A tyrosine, with a histidine right beside it, marks the binding site on the liver-like fatty acid-binding protein of Liolophura japonica. Our binder is a helical miniprotein of 72 residues.

Target sequence: MDKFVGKWEQTATENMENYLKATDVPESDIKKALELLGSGLHETIEISGNDVTITESGNTSSNQQVKKGTLGQEVDFTYHSGQTCKLLFSLEGGDLVETTKGKHTTRVVRKVDGNTMTHLLTAGNVTATRTFKKP

Starting binder sequence: MKTEEELEDKISLMLLNIIEPGGSFLDSVRVFVDLSDEEMEEMVRLLSKYFTKEELEEIVERWRELREEEAQ

Every structure and outcome here comes from computer prediction, and nothing has been measured in an assay. Each variant is built on and compared with the reference, the best design so far. Replacements are always in the binder, and the residues they touch are the target's.

## Position 13

Leucine 13, in the binder's first helix, rests on the target's Asn63. What happens if we change leucine 13 to phenylalanine? Predicted affinity falls. The ring reaches Gln64, Gln65 and His80 as well, but binder Asn17 loses its hydrogen bond to Gln65, so the extra bulk may disturb this polar patch.

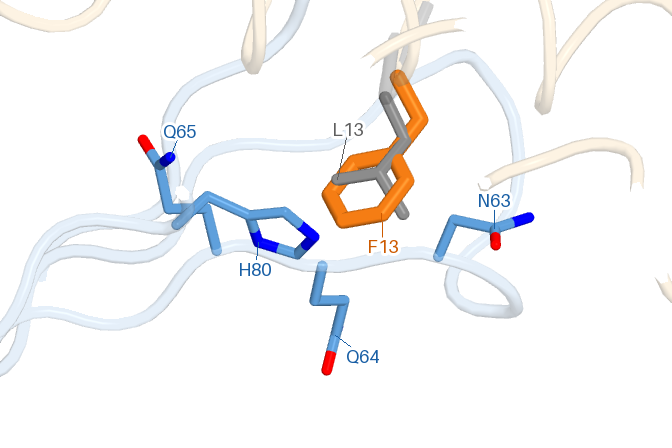
Leucine 13 to phenylalanine near Asn63, Gln64, Gln65 and His80, with the old side chain gray, the new one orange and target residues blue. Throughout, dashed lines are the polar contacts of just the one model drawn; the description keeps to bonds found in a majority of the models.

## Positions 14, 20 and 25

Met14 grazes Leu36, Glu20 hydrogen-bonds to Gln65 and the His80 backbone, and Phe25, in the second helix, lies against Asp29 and Lys32. How do methionine 14 to phenylalanine, glutamate 20 to asparagine and phenylalanine 25 to aspartate fare together? They are predicted to destabilize the complex severely. No reliable pose emerges, so repulsion between the new aspartate and target Asp29 is only a guess.

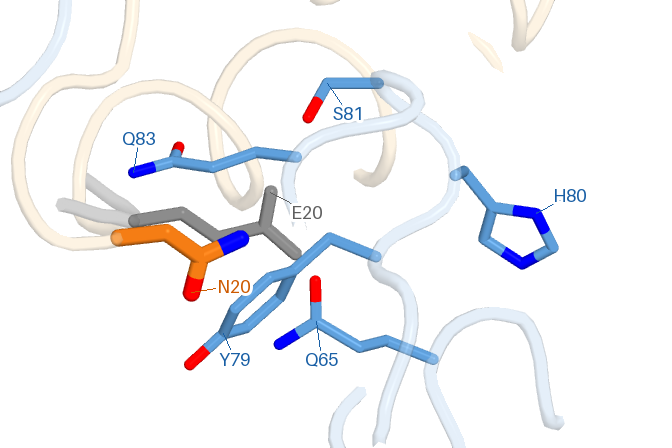
Glutamate 20 to asparagine, with target Gln65, Tyr79 and His80.

## Positions 15, 20 and 22

Leu15 nestles among Ala33, Leu36, Leu37 and Leu41, Glu20 bonds to Gln65, and Gly22, in a loop, pairs backbones with Thr23. What about leucine 15 to glutamine, glutamate 20 to glutamine and glycine 22 to glutamate? The predicted effect is negative. Gln20 bonds to Lys67 and Glu22 reaches Lys103 and His104, but Gln15 keeps only Leu36. A polar amide probably suits that greasy patch poorly, though it is not tested alone.

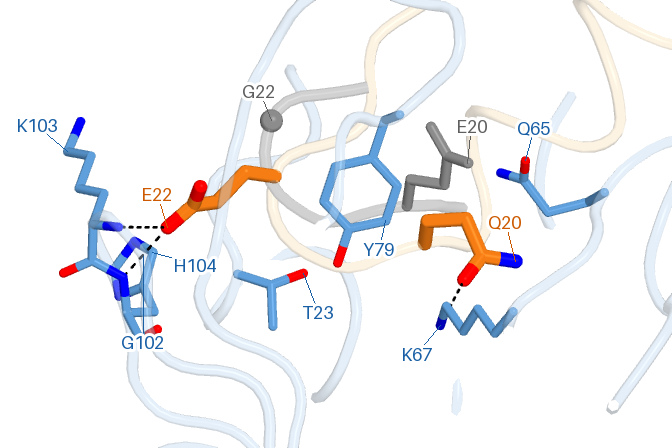
Glycine 22 to glutamate and glutamate 20 to glutamine, with target Thr23, Gln65, Lys67, Lys103 and His104.

## Position 55

Glu55, in the fourth helix, forms a salt bridge with Lys32. What does glutamate 55 to tryptophan do? Predicted affinity holds about level. The bridge disappears and the ring merely brushes Asp29, suggesting that this charge pair is dispensable.

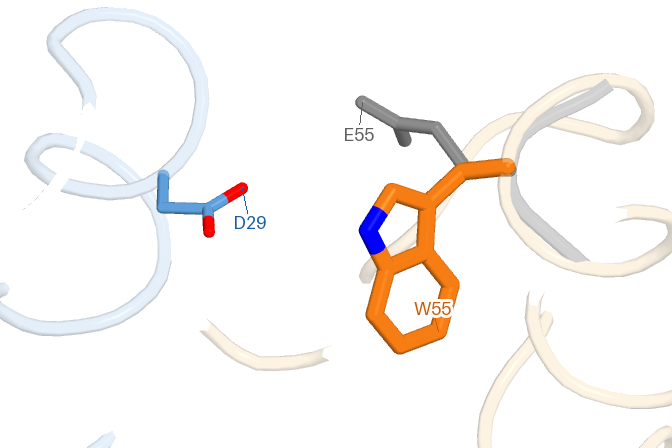
Glutamate 55 to tryptophan near target Asp29, with the old binder laid onto the new pose.

## Positions 25 and 50

Phe25 leans on Asp29 and Lys32, and Tyr50, in the third helix, on Leu36. Where do phenylalanine 25 to glutamine and tyrosine 50 to arginine take us? The variant is predicted to bind worse. Arg50 still meets Leu36 and adds a backbone hydrogen bond to Lys32, while Gln25 retains only its backbone bond to Asp29. Lost ring packing is a plausible cause.

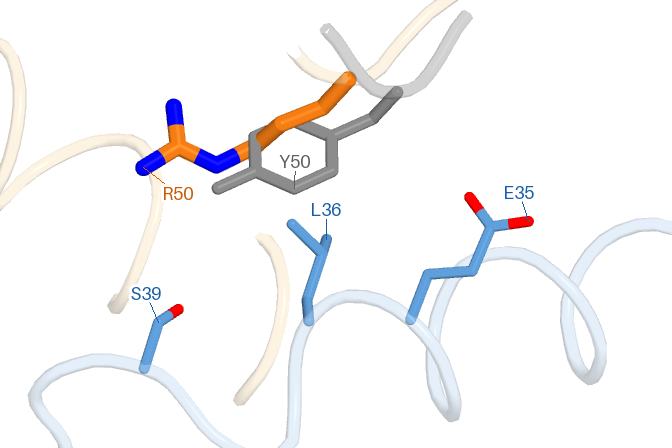
Tyrosine 50 to arginine, with target Glu35, Leu36 and Ser39.

## Positions 17 and 25

Asn17 hydrogen-bonds to Gln65 and His80, and Phe25 covers Asp29 and Lys32. What follows from asparagine 17 to serine with phenylalanine 25 to tryptophan? The predicted effect is roughly neutral. Ser17 gives up those bonds, while Trp25 leaves Lys32 but packs against and bonds to Asp29. Either both replacements are tolerated or they offset each other.

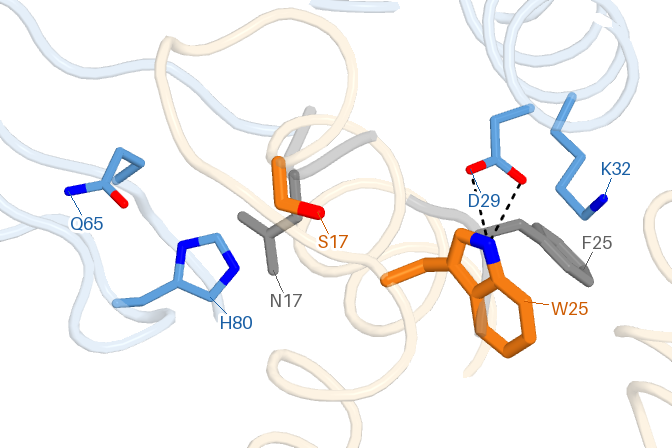
Phenylalanine 25 to tryptophan and asparagine 17 to serine, with target Asp29, Lys32, Gln65 and His80.

## Positions 17 and 21

Asn17 bonds to Gln65 and His80, while Pro21 ends the first helix against Thr23, Tyr79 and His104. How does the complex respond to asparagine 17 to histidine and proline 21 to glutamine? The pair is predicted to stabilize it, and this variant becomes the reference. His17 rests on Ser81, and Gln21 bonds to Ser81 while touching Tyr79 and Gln83. Binder Gly23 also pairs backbones with Thr23. Removing the rigid proline may let this end settle differently, but the credit cannot be divided.

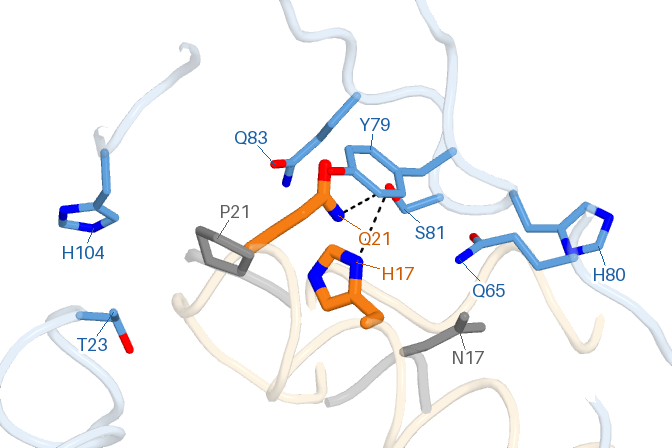
Proline 21 to glutamine and asparagine 17 to histidine, with target Thr23, Tyr79, His80, Ser81 and Gln83.

## Position 49

Lys49, in the third helix, has no lasting contact with the target. Does lysine 49 to glutamine matter? Predicted binding is essentially unchanged. Glutamine makes no lasting contact either, which likely explains the indifference.

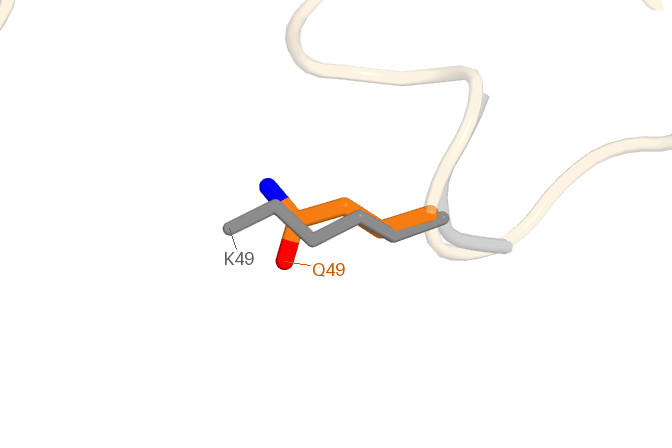
Lysine 49 to glutamine, with no target residue close enough to draw.

## Positions 12, 20 and 25

Ser12 skims Ser39, Leu41 and Gly58. Glu20, though near the like-charged Glu56, now forms a salt bridge with Lys67, and Phe25 spans Asp29, Lys32, Ala33 and Leu36. What comes of serine 12 to threonine, glutamate 20 to tyrosine and phenylalanine 25 to isoleucine? Predicted affinity drops. Thr12 packs more closely and Tyr20 bonds to Glu56, but the bridge is gone and Ile25 misses Ala33 and Leu36. Either loss could be responsible.

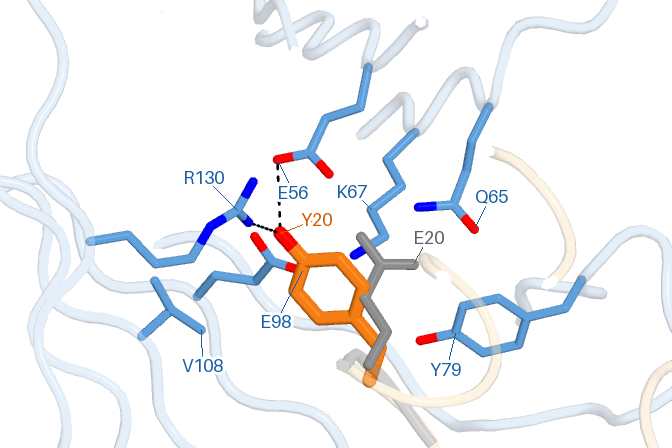
Glutamate 20 to tyrosine, with target Glu56, Gln65, Lys67 and Tyr79.

## Position 13 again

Leu13 now touches Asn63 and Gln64. What about leucine 13 to isoleucine? The predicted effect is positive, and this becomes the reference. Ile13 adds His80, and binder Asp9 gains a hydrogen bond to Ser62. Phenylalanine reached His80 too, so the likelier advantage is a compact shape that fits beside the target's loop.

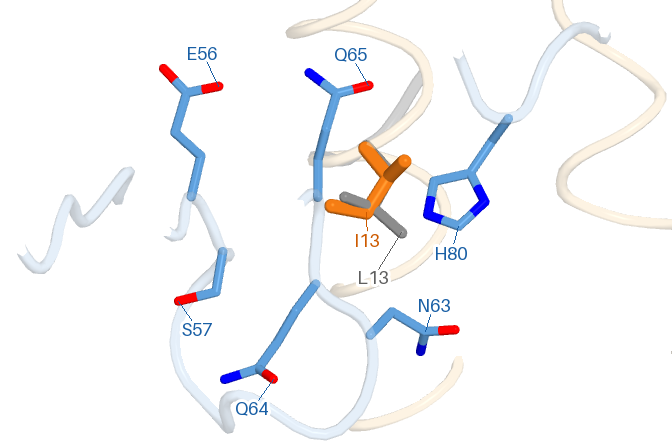
Leucine 13 to isoleucine, with target Asn63, Gln64 and His80.

## Positions 9, 12 and 15

Asp9 hydrogen-bonds to Asn59, Thr60 and Ser62, Ser12 lies near Gly58, and Leu15 sits in its hydrophobic patch. How do aspartate 9 to glutamate, serine 12 to tyrosine and leucine 15 to arginine fare? Predicted affinity falls steeply. Without a trustworthy pose, we can only suspect crowding at positions 9 and 12, or the cost of burying a charge among leucines.

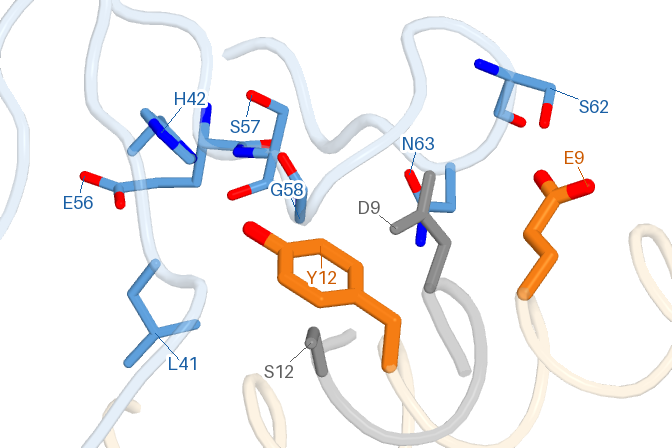
Aspartate 9 to glutamate and serine 12 to tyrosine, with target Leu41, Gly58, Ser62 and Asn63.

## Positions 9, 10 and 19

Asp9 holds that same loop, Lys10 bonds to Asn63, and Ile19 touches Met16, Leu37 and Arg130. What do aspartate 9 to leucine, lysine 10 to tyrosine and isoleucine 19 to tryptophan bring? The variant is predicted to bind far worse. Trp19 reaches further, to Gln10 and Leu20, but Leu9 and Tyr10 make none of the old hydrogen bonds. The weakened grip on the loop probably outweighs the added packing.

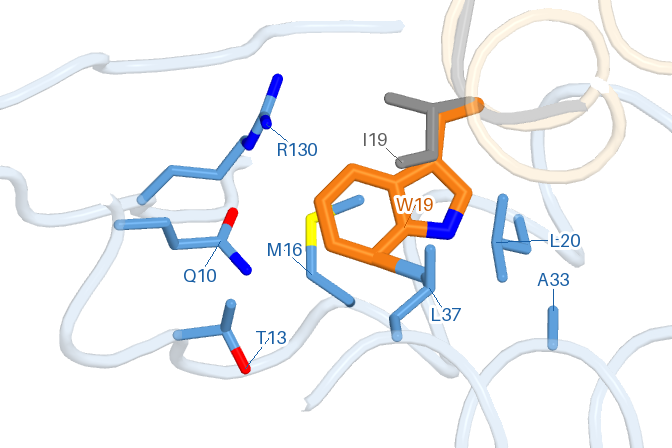
Isoleucine 19 to tryptophan, with target Gln10, Met16, Leu20, Leu37 and Arg130.

## Positions 13, 15 and 21

Ile13 meets Asn63, Gln64 and His80, Leu15 reaches from Ala33 to Leu41, and Gln21 touches Tyr79 and Gln83. What if we combine isoleucine 13 to phenylalanine, leucine 15 to methionine and glutamine 21 to methionine? The predicted effect is strongly negative. Met21 keeps the same partners, Met15 loses Leu41, and Phe13 spreads onto Glu56, Ser57 and Gln65 as binder Asp9 loses its bond to Ser62. Phenylalanine, already unfavorable alone, likely contributes.

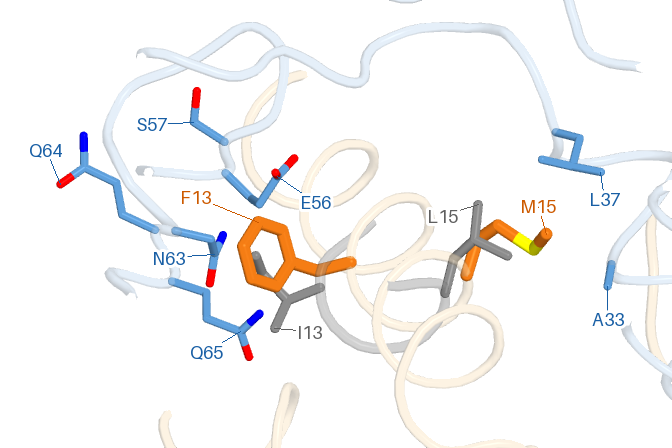
Isoleucine 13 to phenylalanine and leucine 15 to methionine, with target Ala33, Leu37, Glu56, Asn63 and Gln65.

## Positions 5, 16 and 18

Along the first helix, Glu5 touches Thr60, Leu16 touches Leu41 and Glu56, and Ile18 touches Val25. What do you expect from glutamate 5 to alanine, leucine 16 to isoleucine and isoleucine 18 to leucine? Predicted affinity rises, making this the reference. Ala5 nearly leaves Thr60 and the other two keep their partners, so the contacts do not explain the gain.

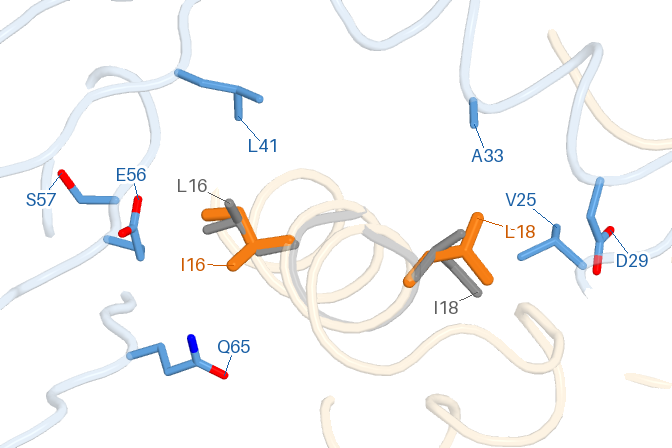
Leucine 16 to isoleucine and isoleucine 18 to leucine, with target Val25, Leu41 and Glu56.

## Positions 25 and 51

Phe25 lies on Asp29, Lys32 and Ala33, and Phe51, in a loop, also presses on Lys32. What is the effect of phenylalanine 25 to leucine with phenylalanine 51 to histidine? They are predicted to destabilize the complex greatly. Both still touch Lys32, but Leu25 loses Ala33, and elsewhere binder Asp9 and Leu15 release Ser62 and Leu41. The two phenyl rings may help seat the whole binder.

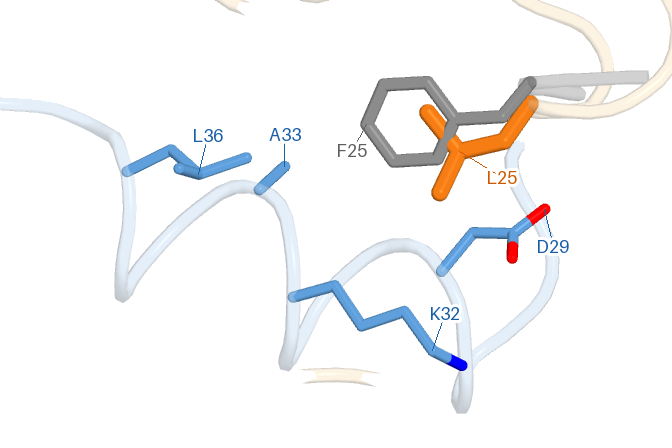
Phenylalanine 25 to leucine, with target Asp29, Lys32, Ala33 and Leu36.

## Positions 25 and 49

Phe25 has those same partners, and Lys49 just grazes Glu35. How about phenylalanine 25 to tyrosine and lysine 49 to alanine? This variant is predicted to bind worse. Tyr25 trades packing on Ala33 for a hydrogen bond to its backbone, while Ala49 remains peripheral. Since position 49 tolerated glutamine, the hydroxyl in a largely nonpolar spot is the likelier cause.

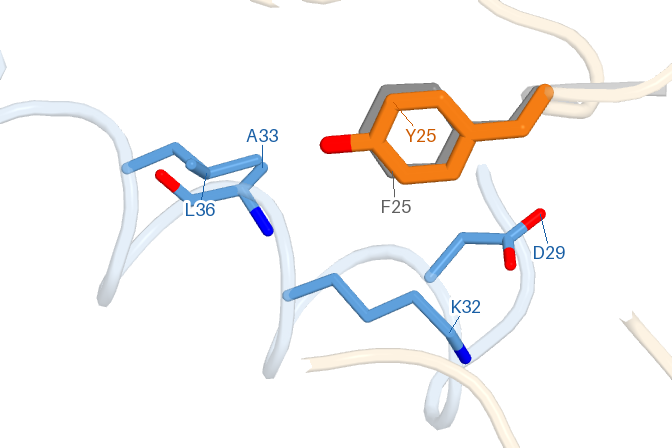
Phenylalanine 25 to tyrosine, with target Asp29, Lys32, Ala33 and Leu36.

## Positions 12, 21 and 30

Ser12 skims Leu41 and Gly58, Gln21 rests on Tyr79, and Arg30, in the second helix, brushes His80 and Ser81. What results from serine 12 to alanine, glutamine 21 to leucine and arginine 30 to glycine? Predicted affinity hardly moves, and the reference stays. Leu21 touches Tyr79 and Gln83, and the other two remain marginal, suggesting that position 21 need not be polar.

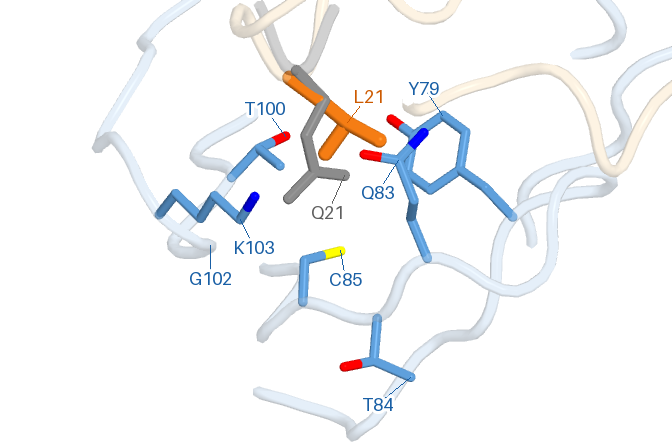
Glutamine 21 to leucine, with target Tyr79, Gln83 and Thr100.

## What the target wants

The best design carries Ala5, Ile13, Ile16, His17, Leu18 and Gln21. It is predicted to bind far better than the starting binder, with a confidently modelled interface.

Final binder sequence: MKTEAELEDKISIMLIHLIEQGGSFLDSVRVFVDLSDEEMEEMVRLLSKYFTKEELEEIVERWRELREEEAQ

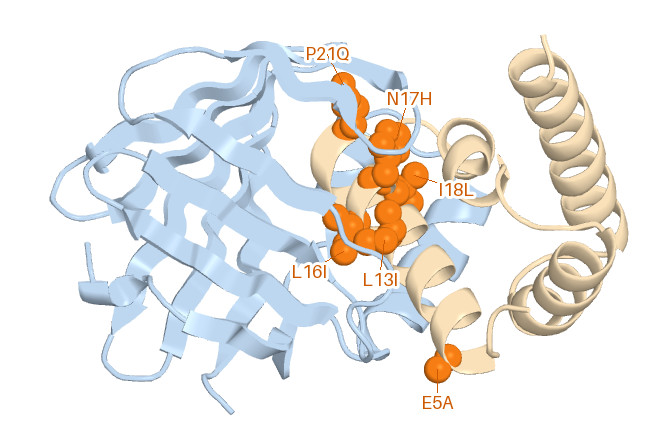
The final complex, with the target pale blue, the binder pale orange and side chains that differ from the start as orange spheres.

The predictions favor a first helix that pairs polar anchors with compact hydrophobic side chains. Binder Asp9 and Lys10 hydrogen-bond to the target loop from Asn59 to Asn63, and binder Glu20 engages target Gln65 and Lys67. Between them, the predictions favor isoleucine at binder position 13 and leucine at 15, the latter against target Ala33, Leu36, Leu37 and Leu41. Binder Ile16 with Leu18, and His17 with Gln21, are favored as parts of combined changes. Beyond that helix, binder Phe25 and Phe51 cover target Lys32, with tryptophan the only alternative at 25 seen without a predicted loss. Binder positions 49 and 55 appear more forgiving.

The clearest thing to avoid is phenylalanine at binder position 13. On evidence from combined replacements only, the predictions also disfavor polar or charged side chains at 15, tyrosine or nonaromatic residues at 25, and giving up Asp9 or Glu20, even when new contacts form in exchange.